The chemical problem at this site was how to cover a patch of leucine, isoleucine and methionine side chains set among lysines and acidic residues. A binder had to bury that nonpolar surface while leaving the neighboring charges either solvated or paired. The target was an arsenate reductase family protein from the Terrabacteria group, and the binder was a nanobody. All structures and binding effects here were computed, and none was checked by experiment.

Target sequence: MQFICYKRCSTCAKAKKFLDDNNIKYEYREIVEDIPTAKELKEIHKKSGKDIKKLFNTSGQKYRELNLKDKLKDMTDDEKYKLLSTDGILIKRPILLGDDFALLGFKEEEYKENLKIK

Starting nanobody: QVQLQESGGGLVQPGGSLRLSCAASGFTDDDLGDSWVRQAPGEGREWVSFILVDFGRKYYADSVKGRFTIARDNVKNTLYLLMDSLKSDDTAVYYCAKTERLRGNRARTYWGQGTQVTVSS

Structure prediction before any mutation:
């Protein structure tokens, strides 16, 4: 199970604390230094069951400053995966990637449900 | 060793033009995406332009749209920023960045040291 996050993200810190407090074993992956590939992002997208827009860090500086919101409408899903793979700051974090799920962002209830925690 | 070196900056009058170059060396694998980022005195960094290499898609900040053009020369492994109709607000240090796929399907972004552009009368 991989925990993919950005070291300067407060939401990632909260999710990591939750995992550690519950003794959950995971491989830590830094999203900027070890960016998911387009193929990995396609897998994460499928496992998440979410709309592909949820993979984007839409509040991020690069996303806003380059007007990506307006550009995504003309892109295929494969182009979106490739775009995300070019820079980890574009990717929604944290990501908890298991065998049968991918959780985007941190919602404690989602973590409890998918990790079978009371 | 991966290295990026910007050049082509300088002092120019409002309305003038410059071409910034970013020469890359030591790259061994796929180039995924290339950026120009600028930083004005006392300000944070601002994304100026980006090119998604495989698809040839180009992105620009509103402040430079229609005036700046990002381009690549694949033979020379060089990234360009063609800047027209320069304004005083364009005064900044301009940095290039390139993202390369490494072995094991990992990727890393490399940054140049920057080149100064000054637009003043």
């Amino acid at each position: 199970m991989q925990f993919i996050c950005y070291k300067r993200c407060s939401t990632c810190a909260k999710a990591k604390k939750f995992l550690d407090d519950n003794n959950i074993k995971y491989e830590y992956r830094e999203i900027v230094e070890d960016i998911p590939t387009a193929k990995e992002l396609k897998e994460i997208h499928k496992k998440s069951g979410k709309d592909i827009k949820k993979l984007f860090n839409t509040s991020g500086q690069k996303y806003r400053e380059l007007n990506l919101k307006d550009k995504l409408k003309d892109m295929t899903d494969d182009e979106k995966y490739k775009l995300l793979s070019t820079d980890g700051i574009l990717i929604k974090r944290p990501i908890l990637l298991g065998d049968d799920f991918a959780l985007l962002g941190f919602k404690e209830e989602e973590y409890k449900e998918n990790l079978k925690i009371k | 060793q991966v290295q990026l070196q910007e050049s082509g900056g300088g002092l120019v009058q409002p309305g003038g033009s410059l071409r910034l170059s970013c020469a890359a060396s030591g790259f061994t694998d796929d180039d995924l995406g290339d950026s120009w980022v600028r930083q004005a005195p006392g300000e944070g960094r601002e994304w100026v332009s980006f090119i998604l290499v495989d698809f040839g898609r180009k992105y620009y900040a509103d402040s430079v749209k229609g005036r700046f053009t990002i381009a690549r020369d694949n033979v020379k492994n060089t990234l360009y920023l063609l800047m027209d109709s320069l304004k005083s607000d364009d005064t900044a240090v301009y940095y290039c960045a390139k993202t390369e796929r490494l072995r094991g399907n990992r990727a890393r972004t490399y940054w140049g040291q920057g080149t100064q552009v000054t637009v003043s009368s």

Numbering runs sequentially along each chain, without an antibody scheme. Initially, the binder's framework W47 lay against target K62, E65, L66 and I89. CDR2 covered a largely helical surface that included target L68, E79, K82 and L83, while CDR3 reached target T86 and the loop carrying D34 and I35.

The first variant, R57F in CDR2, left predicted affinity about unchanged. The arginine had formed a salt bridge with target E79 and a hydrogen bond to the backbone of target D74. Phenylalanine gave up both but still rested against target M75 and E79, and other contacts shifted around it. This suggested that the arginine's polar bonds were replaceable, but the starting design stayed in place.

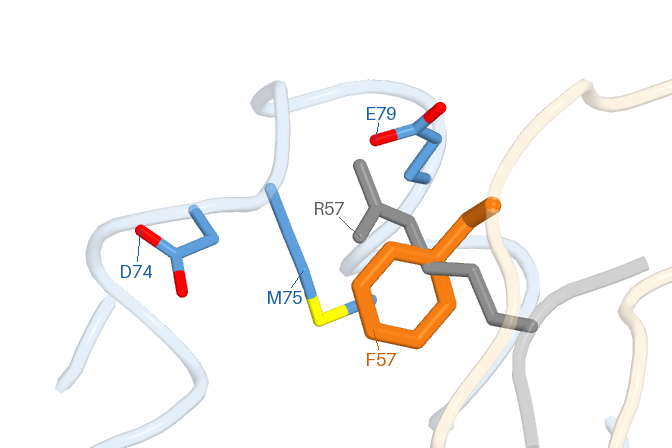
R57F is shown beside target D74, M75 and E79, with the old side chain gray, the new one orange and target residues blue. Dashes in these pictures mark polar contacts in a single prediction; the text follows the consensus of the predictions, so the two can differ.

T109I in CDR3 outperformed the starting design in silico. Threonine had only grazed target I35 and T86, whereas isoleucine settled against target D87. Elsewhere, binder Y60 gained a backbone hydrogen bond to target N67, and binder A107 eased away from target I35. The larger nonpolar side chain probably filled this edge better, and the mutation was carried forward.

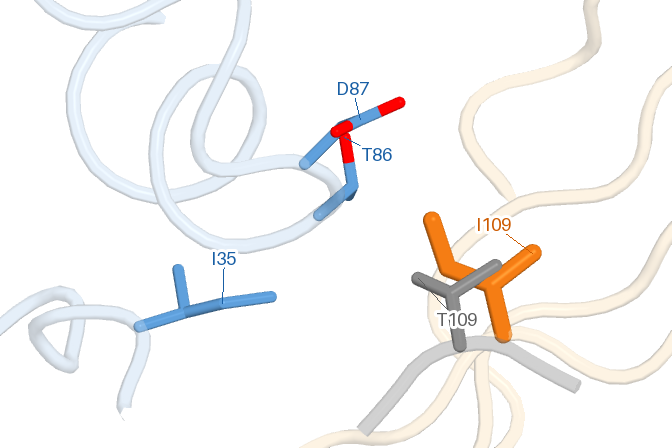
T109I is shown with target I35, T86 and D87.

With L32V/D54E, the prediction was level with the best design so far. In CDR1, valine contacted target T86, which leucine had only brushed. In CDR2, glutamate preserved the aspartate's salt bridge to target K82, whose flexibility may have accommodated either length of acid. Neither mutation was kept.

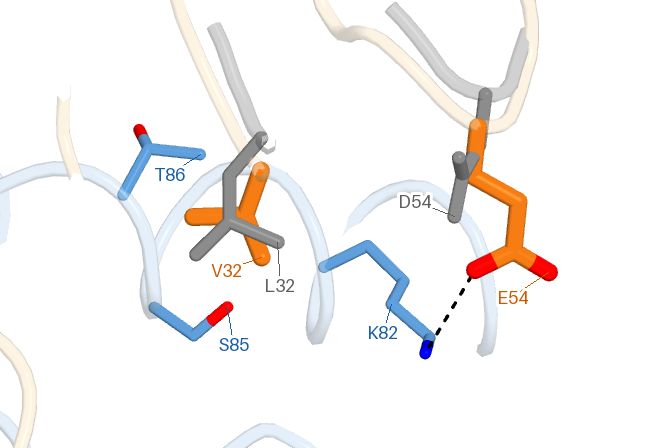
L32V/D54E is shown with target K82, S85 and T86.

Predicted affinity was lower for S35Y/Y59V. The new CDR1 tyrosine hydrogen-bonded to target K62 and T86, where serine had scarcely reached K62. In CDR2, however, valine lost the old tyrosine's contact with target L68, and the neighboring binder Y60 lost its bond to target N67. Removing an aromatic ring from the leucine patch may have outweighed the new bonds, though either mutation could have been responsible. Both were dropped.

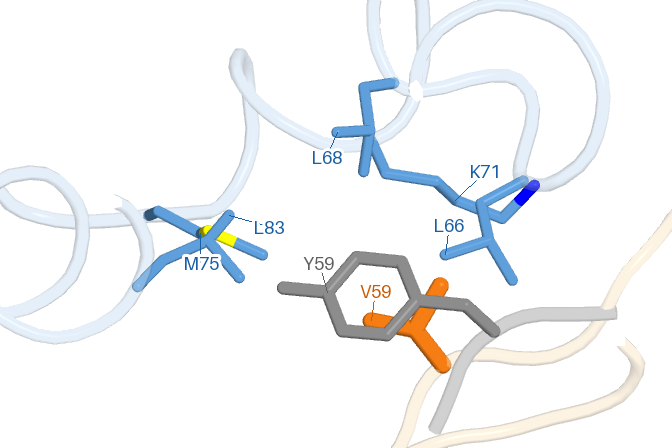
Y59V is shown among target L66, L68, K71, M75 and L83.

R106Y in CDR3 made no appreciable difference in silico and was not retained. Tyrosine lay against target D34 just as arginine had, which suggested that this contact did not depend on a positive charge.

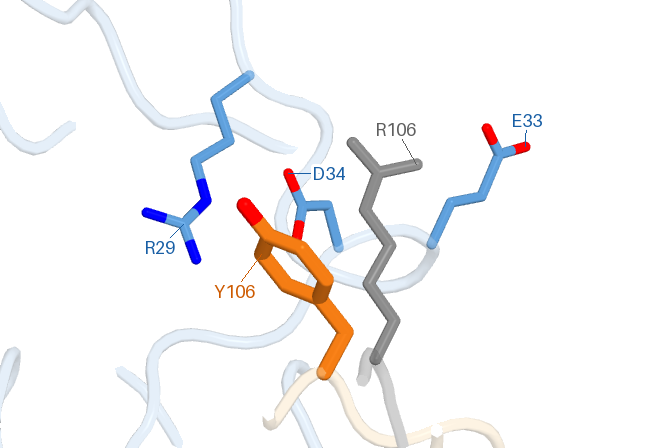
R106Y is shown near target R29, E33 and D34.

L32I/S35Y/F55H was far less likely to bind, by the model. The nanobody could not be placed reliably, so there were no new contacts to read. The original CDR1 residues, L32 and S35, had made only glancing contact, while F55 in CDR2 had covered target E79 and K82. A more polar histidine might have covered their aliphatic stems poorly, but its effect was not separable from the others.

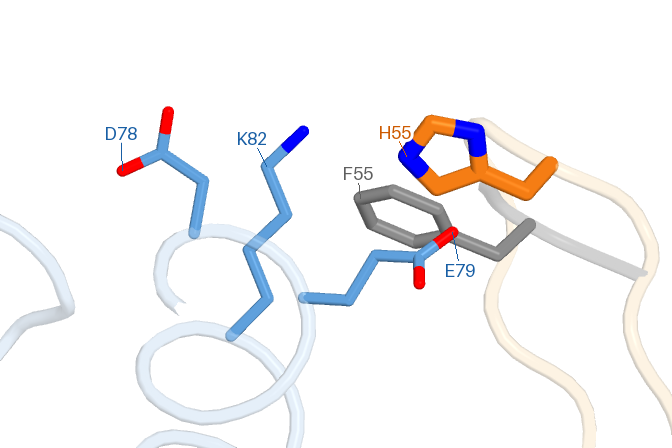
F55H is shown with target D78, E79 and K82.

D29S/D34E/R57K came out behind in the prediction. Binder positions 29 and 34, both in CDR1, had no persistent target contact before or after. Lysine at 57 retained the salt bridge to target E79 but lost the arginine's contacts with target D74 and M75. That loss was a plausible cause, although an indirect effect on CDR1 shape remained possible.

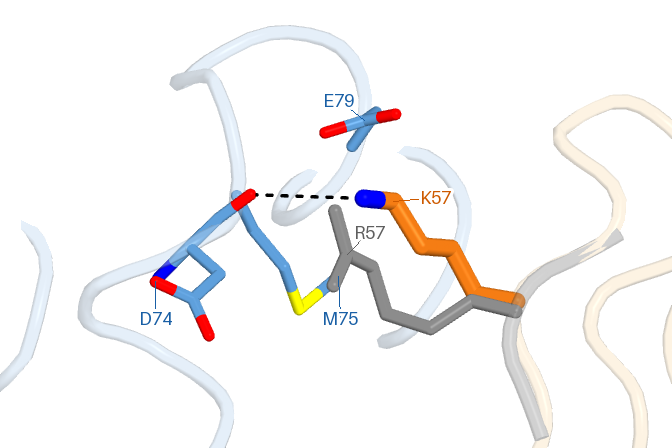
R57K is shown beside target D74, M75 and E79.

D54S/R101K/I109V underperformed by a wide margin in silico and yielded no dependable binding geometry. Serine could not reproduce the salt bridge from binder D54 to target K82, and valine shortened the CDR3 side chain that had met target D87. Binder R101, also in CDR3, had lacked a steady partner. The first two losses seemed the likelier causes, but neither was isolated.

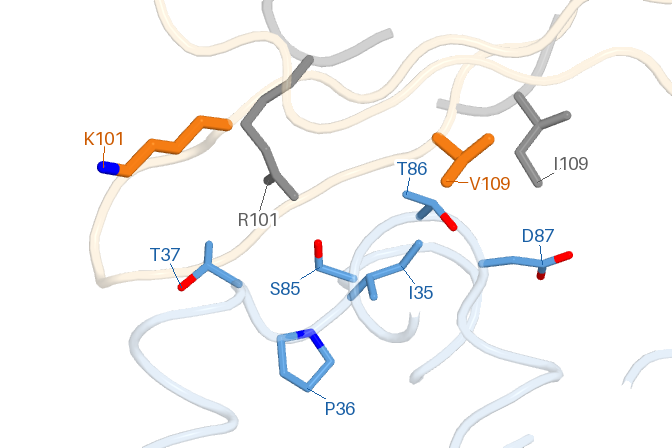
I109V and R101K are shown with target I35 to T37 and S85 to D87.

For F55K alone, predicted affinity was far lower, and the model no longer settled on a complex. A ring lying across target E79 and K82 had become a flexible cation. Lysine could in principle have paired with E79, but the loss of flat nonpolar surface and possible repulsion from K82 apparently mattered more.

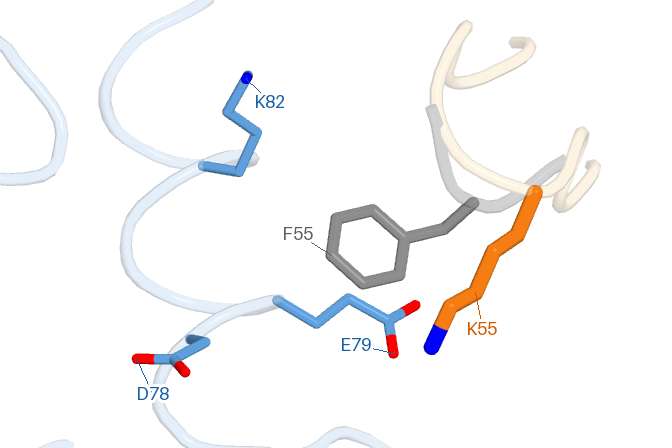
F55K is laid onto the earlier design's pose, near target D78, E79 and K82.

L32Y/R57K fell far behind the best design so far in the prediction. Tyrosine made fuller contact with target K82 and T86 than leucine had. Lysine kept the bonds to target D74 and E79 but no longer lay against M75. Farther away, binder R106 moved close to the like-charged target R29, and binder Y60 lost its bond to target N67. Those shifts may have cost more than the added CDR1 contact supplied.

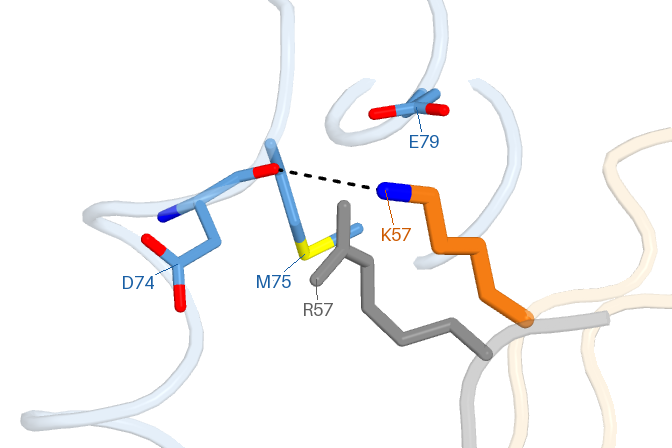
R57K is shown with target D74, M75 and E79.

The model rated F50T/R57H, both in CDR2, much less likely to bind and gave it no trustworthy placement. F50 had sat on target L66, L83 and T86, in the middle of the nonpolar patch, and a small polar threonine would probably have left a gap. Histidine, shorter than arginine and mostly neutral, was also unlikely to preserve the bonds to target D74 and E79. The two effects could not be told apart.

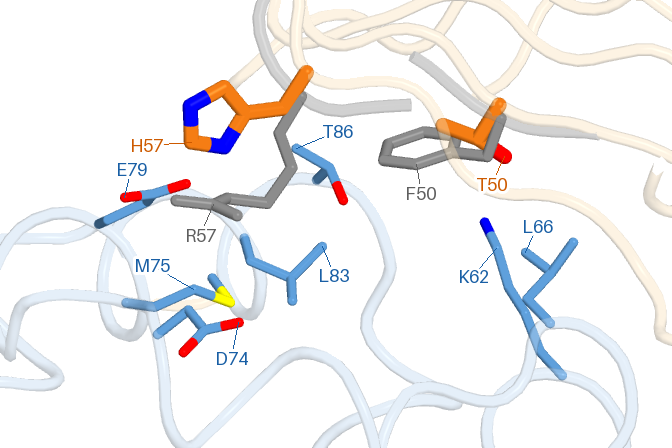
R57H and F50T are laid onto the earlier design's pose, with target residues including L66, M75, E79 and L83.

On its own, L32Y underperformed in silico. Tyrosine replaced leucine's light touch with firmer contact on target K82, and binder R101 gained hydrogen bonds to the backbones of target I35 and S85, so the contacts did not explain the decline. The drop was smaller than for L32Y/R57K, implying that lysine at 57 had added a penalty in that pairing.

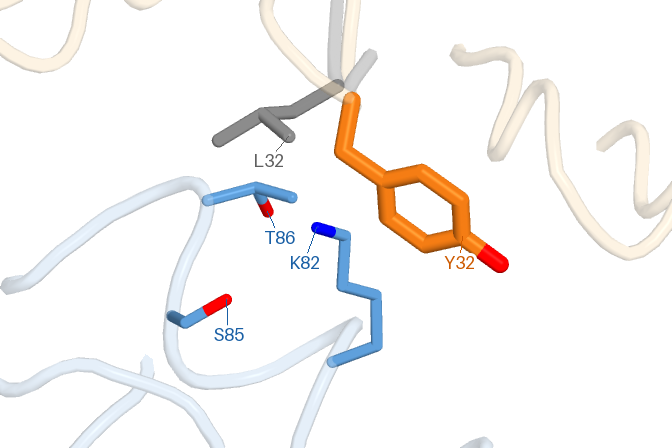
L32Y is shown with target K82, S85 and T86.

L52K in CDR2 sharply lowered predicted affinity and left the binding orientation unresolved. Leucine had rested against target K82 and L83. A lysine there would presumably have had to bury its charge beside a leucine and another lysine. The best design so far still carried only T109I.

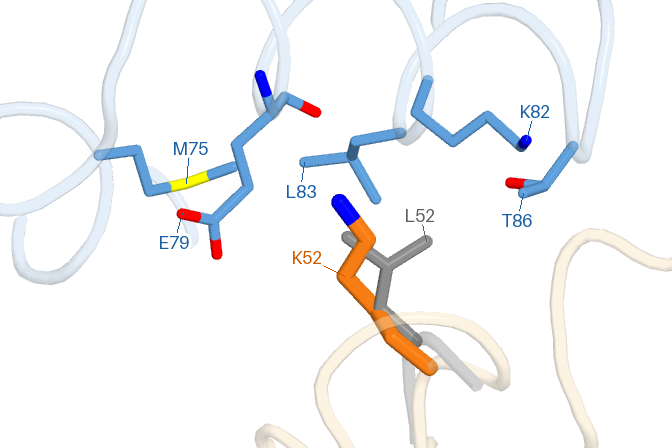
L52K is laid onto the earlier design's pose, near target M75, E79, K82, L83 and T86.

The CDR3 variant R101E/R106Y/A107N came out ahead in the prediction. Alanine had hardly reached target I35 and S85. Asparagine lay against target I35 and T37, made a main-chain hydrogen bond with I35, and bonded to the backbone of S85. Binder I109 also gained contact with target I35. Tyrosine 106 kept the contact with target D34, while position 101 still had no steady partner. Since R106Y alone had been neutral, A107N was the likeliest contributor, although the charge reversal at 101 could have helped at a distance. All three were carried forward.

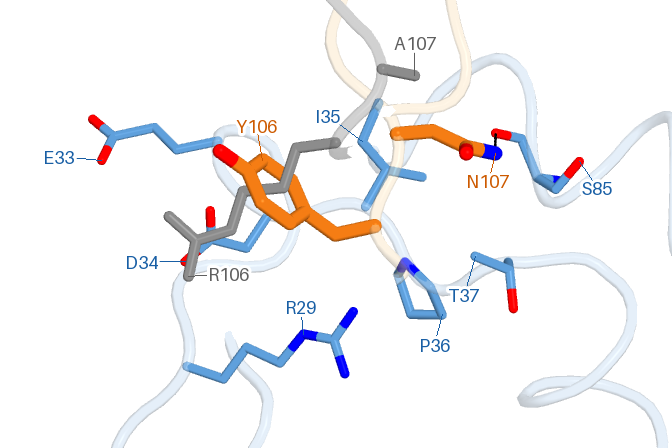
A107N and R106Y are shown with target residues including D34, I35, T37 and S85.

D54Y/N105H/Y106D was far less likely to bind than that design, by the model. Tyrosine at 54 lost the salt bridge to target K82 and found no replacement, while CDR3 position 105 remained peripheral. Aspartate at 106 paired with target R29 but also approached the acidic target D34 and E40. Binder N107 and I109 lost contact with target T37 and I35, respectively. The new ion pair probably could not offset the repulsion and lost contacts, and the variant was discarded.

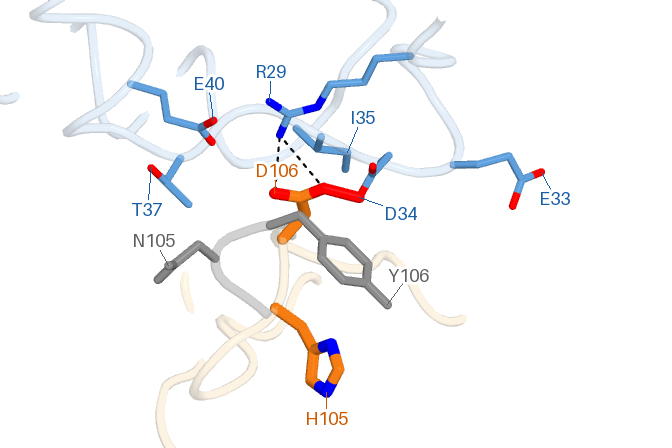
Y106D and N105H are shown with target residues including R29, D34, T37 and E40.

Predicted affinity was higher with L32I/R57S, and both mutations were kept. Isoleucine fitted against target K82 and T86, which leucine had only skimmed. Serine gave up the arginine's contacts with target D74 and M75 and replaced its salt bridge to E79 with a hydrogen bond. Binder Y59 now reached target M75, binder L52 reached target E79, and binder S35 hydrogen-bonded to target K62. A smaller residue at 57 may have let its neighbors sit closer, but the credit belonged to the pair.

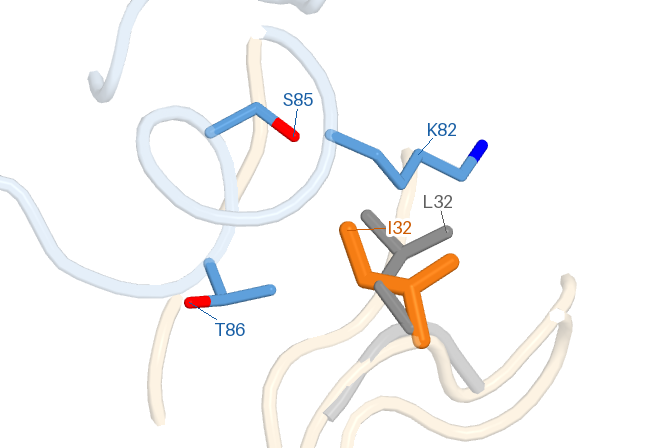
L32I is shown with target K82, S85 and T86.

The best design overall was therefore L32I/R57S/R101E/R106Y/A107N/T109I, which far outperformed the start in silico and had a confidently modeled interface.

Final nanobody: QVQLQESGGGLVQPGGSLRLSCAASGFTDDDIGDSWVRQAPGEGREWVSFILVDFGSKYYADSVKGRFTIARDNVKNTLYLLMDSLKSDDTAVYYCAKTEELRGNYNRIYWGQGTQVTVSS

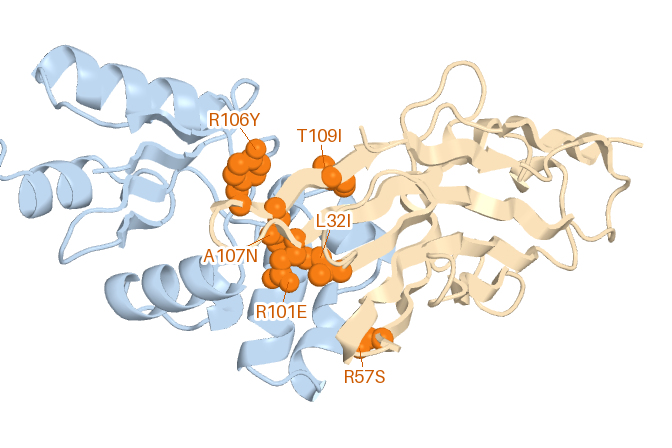
The whole final complex is shown with the target pale blue, the binder pale orange and the side chains that differ from the start as orange spheres.

Taken together, the predictions favored an aromatic and aliphatic center, with binder W47, F50, L52, F55 and Y59 covering the target's leucines and the stems of its charged residues. The clearest evidence was at 52 and 55, where lysine alone caused a large predicted loss. Positions 50 and 59 were changed only alongside others, and W47 was never varied. Around this center, the favored designs offered target K82 an acid at binder 54, joined in the final model by binder E101. In CDR3 they had isoleucine at 109 and, as part of a combined change, an asparagine at 107 that bridged target I35 and S85. Isoleucine at binder 32 was favored together with serine at 57, while 106 accepted arginine or tyrosine.

The predictions argued against positive charge at binder 52 or 55, tyrosine at 32 and, in the combinations tried, lysine at 57. More tentatively, they disfavored shrinking the rings at 50 and 59, placing tyrosine at 35, removing the acid at 54, or putting an acid at 106 beside target D34 and E40.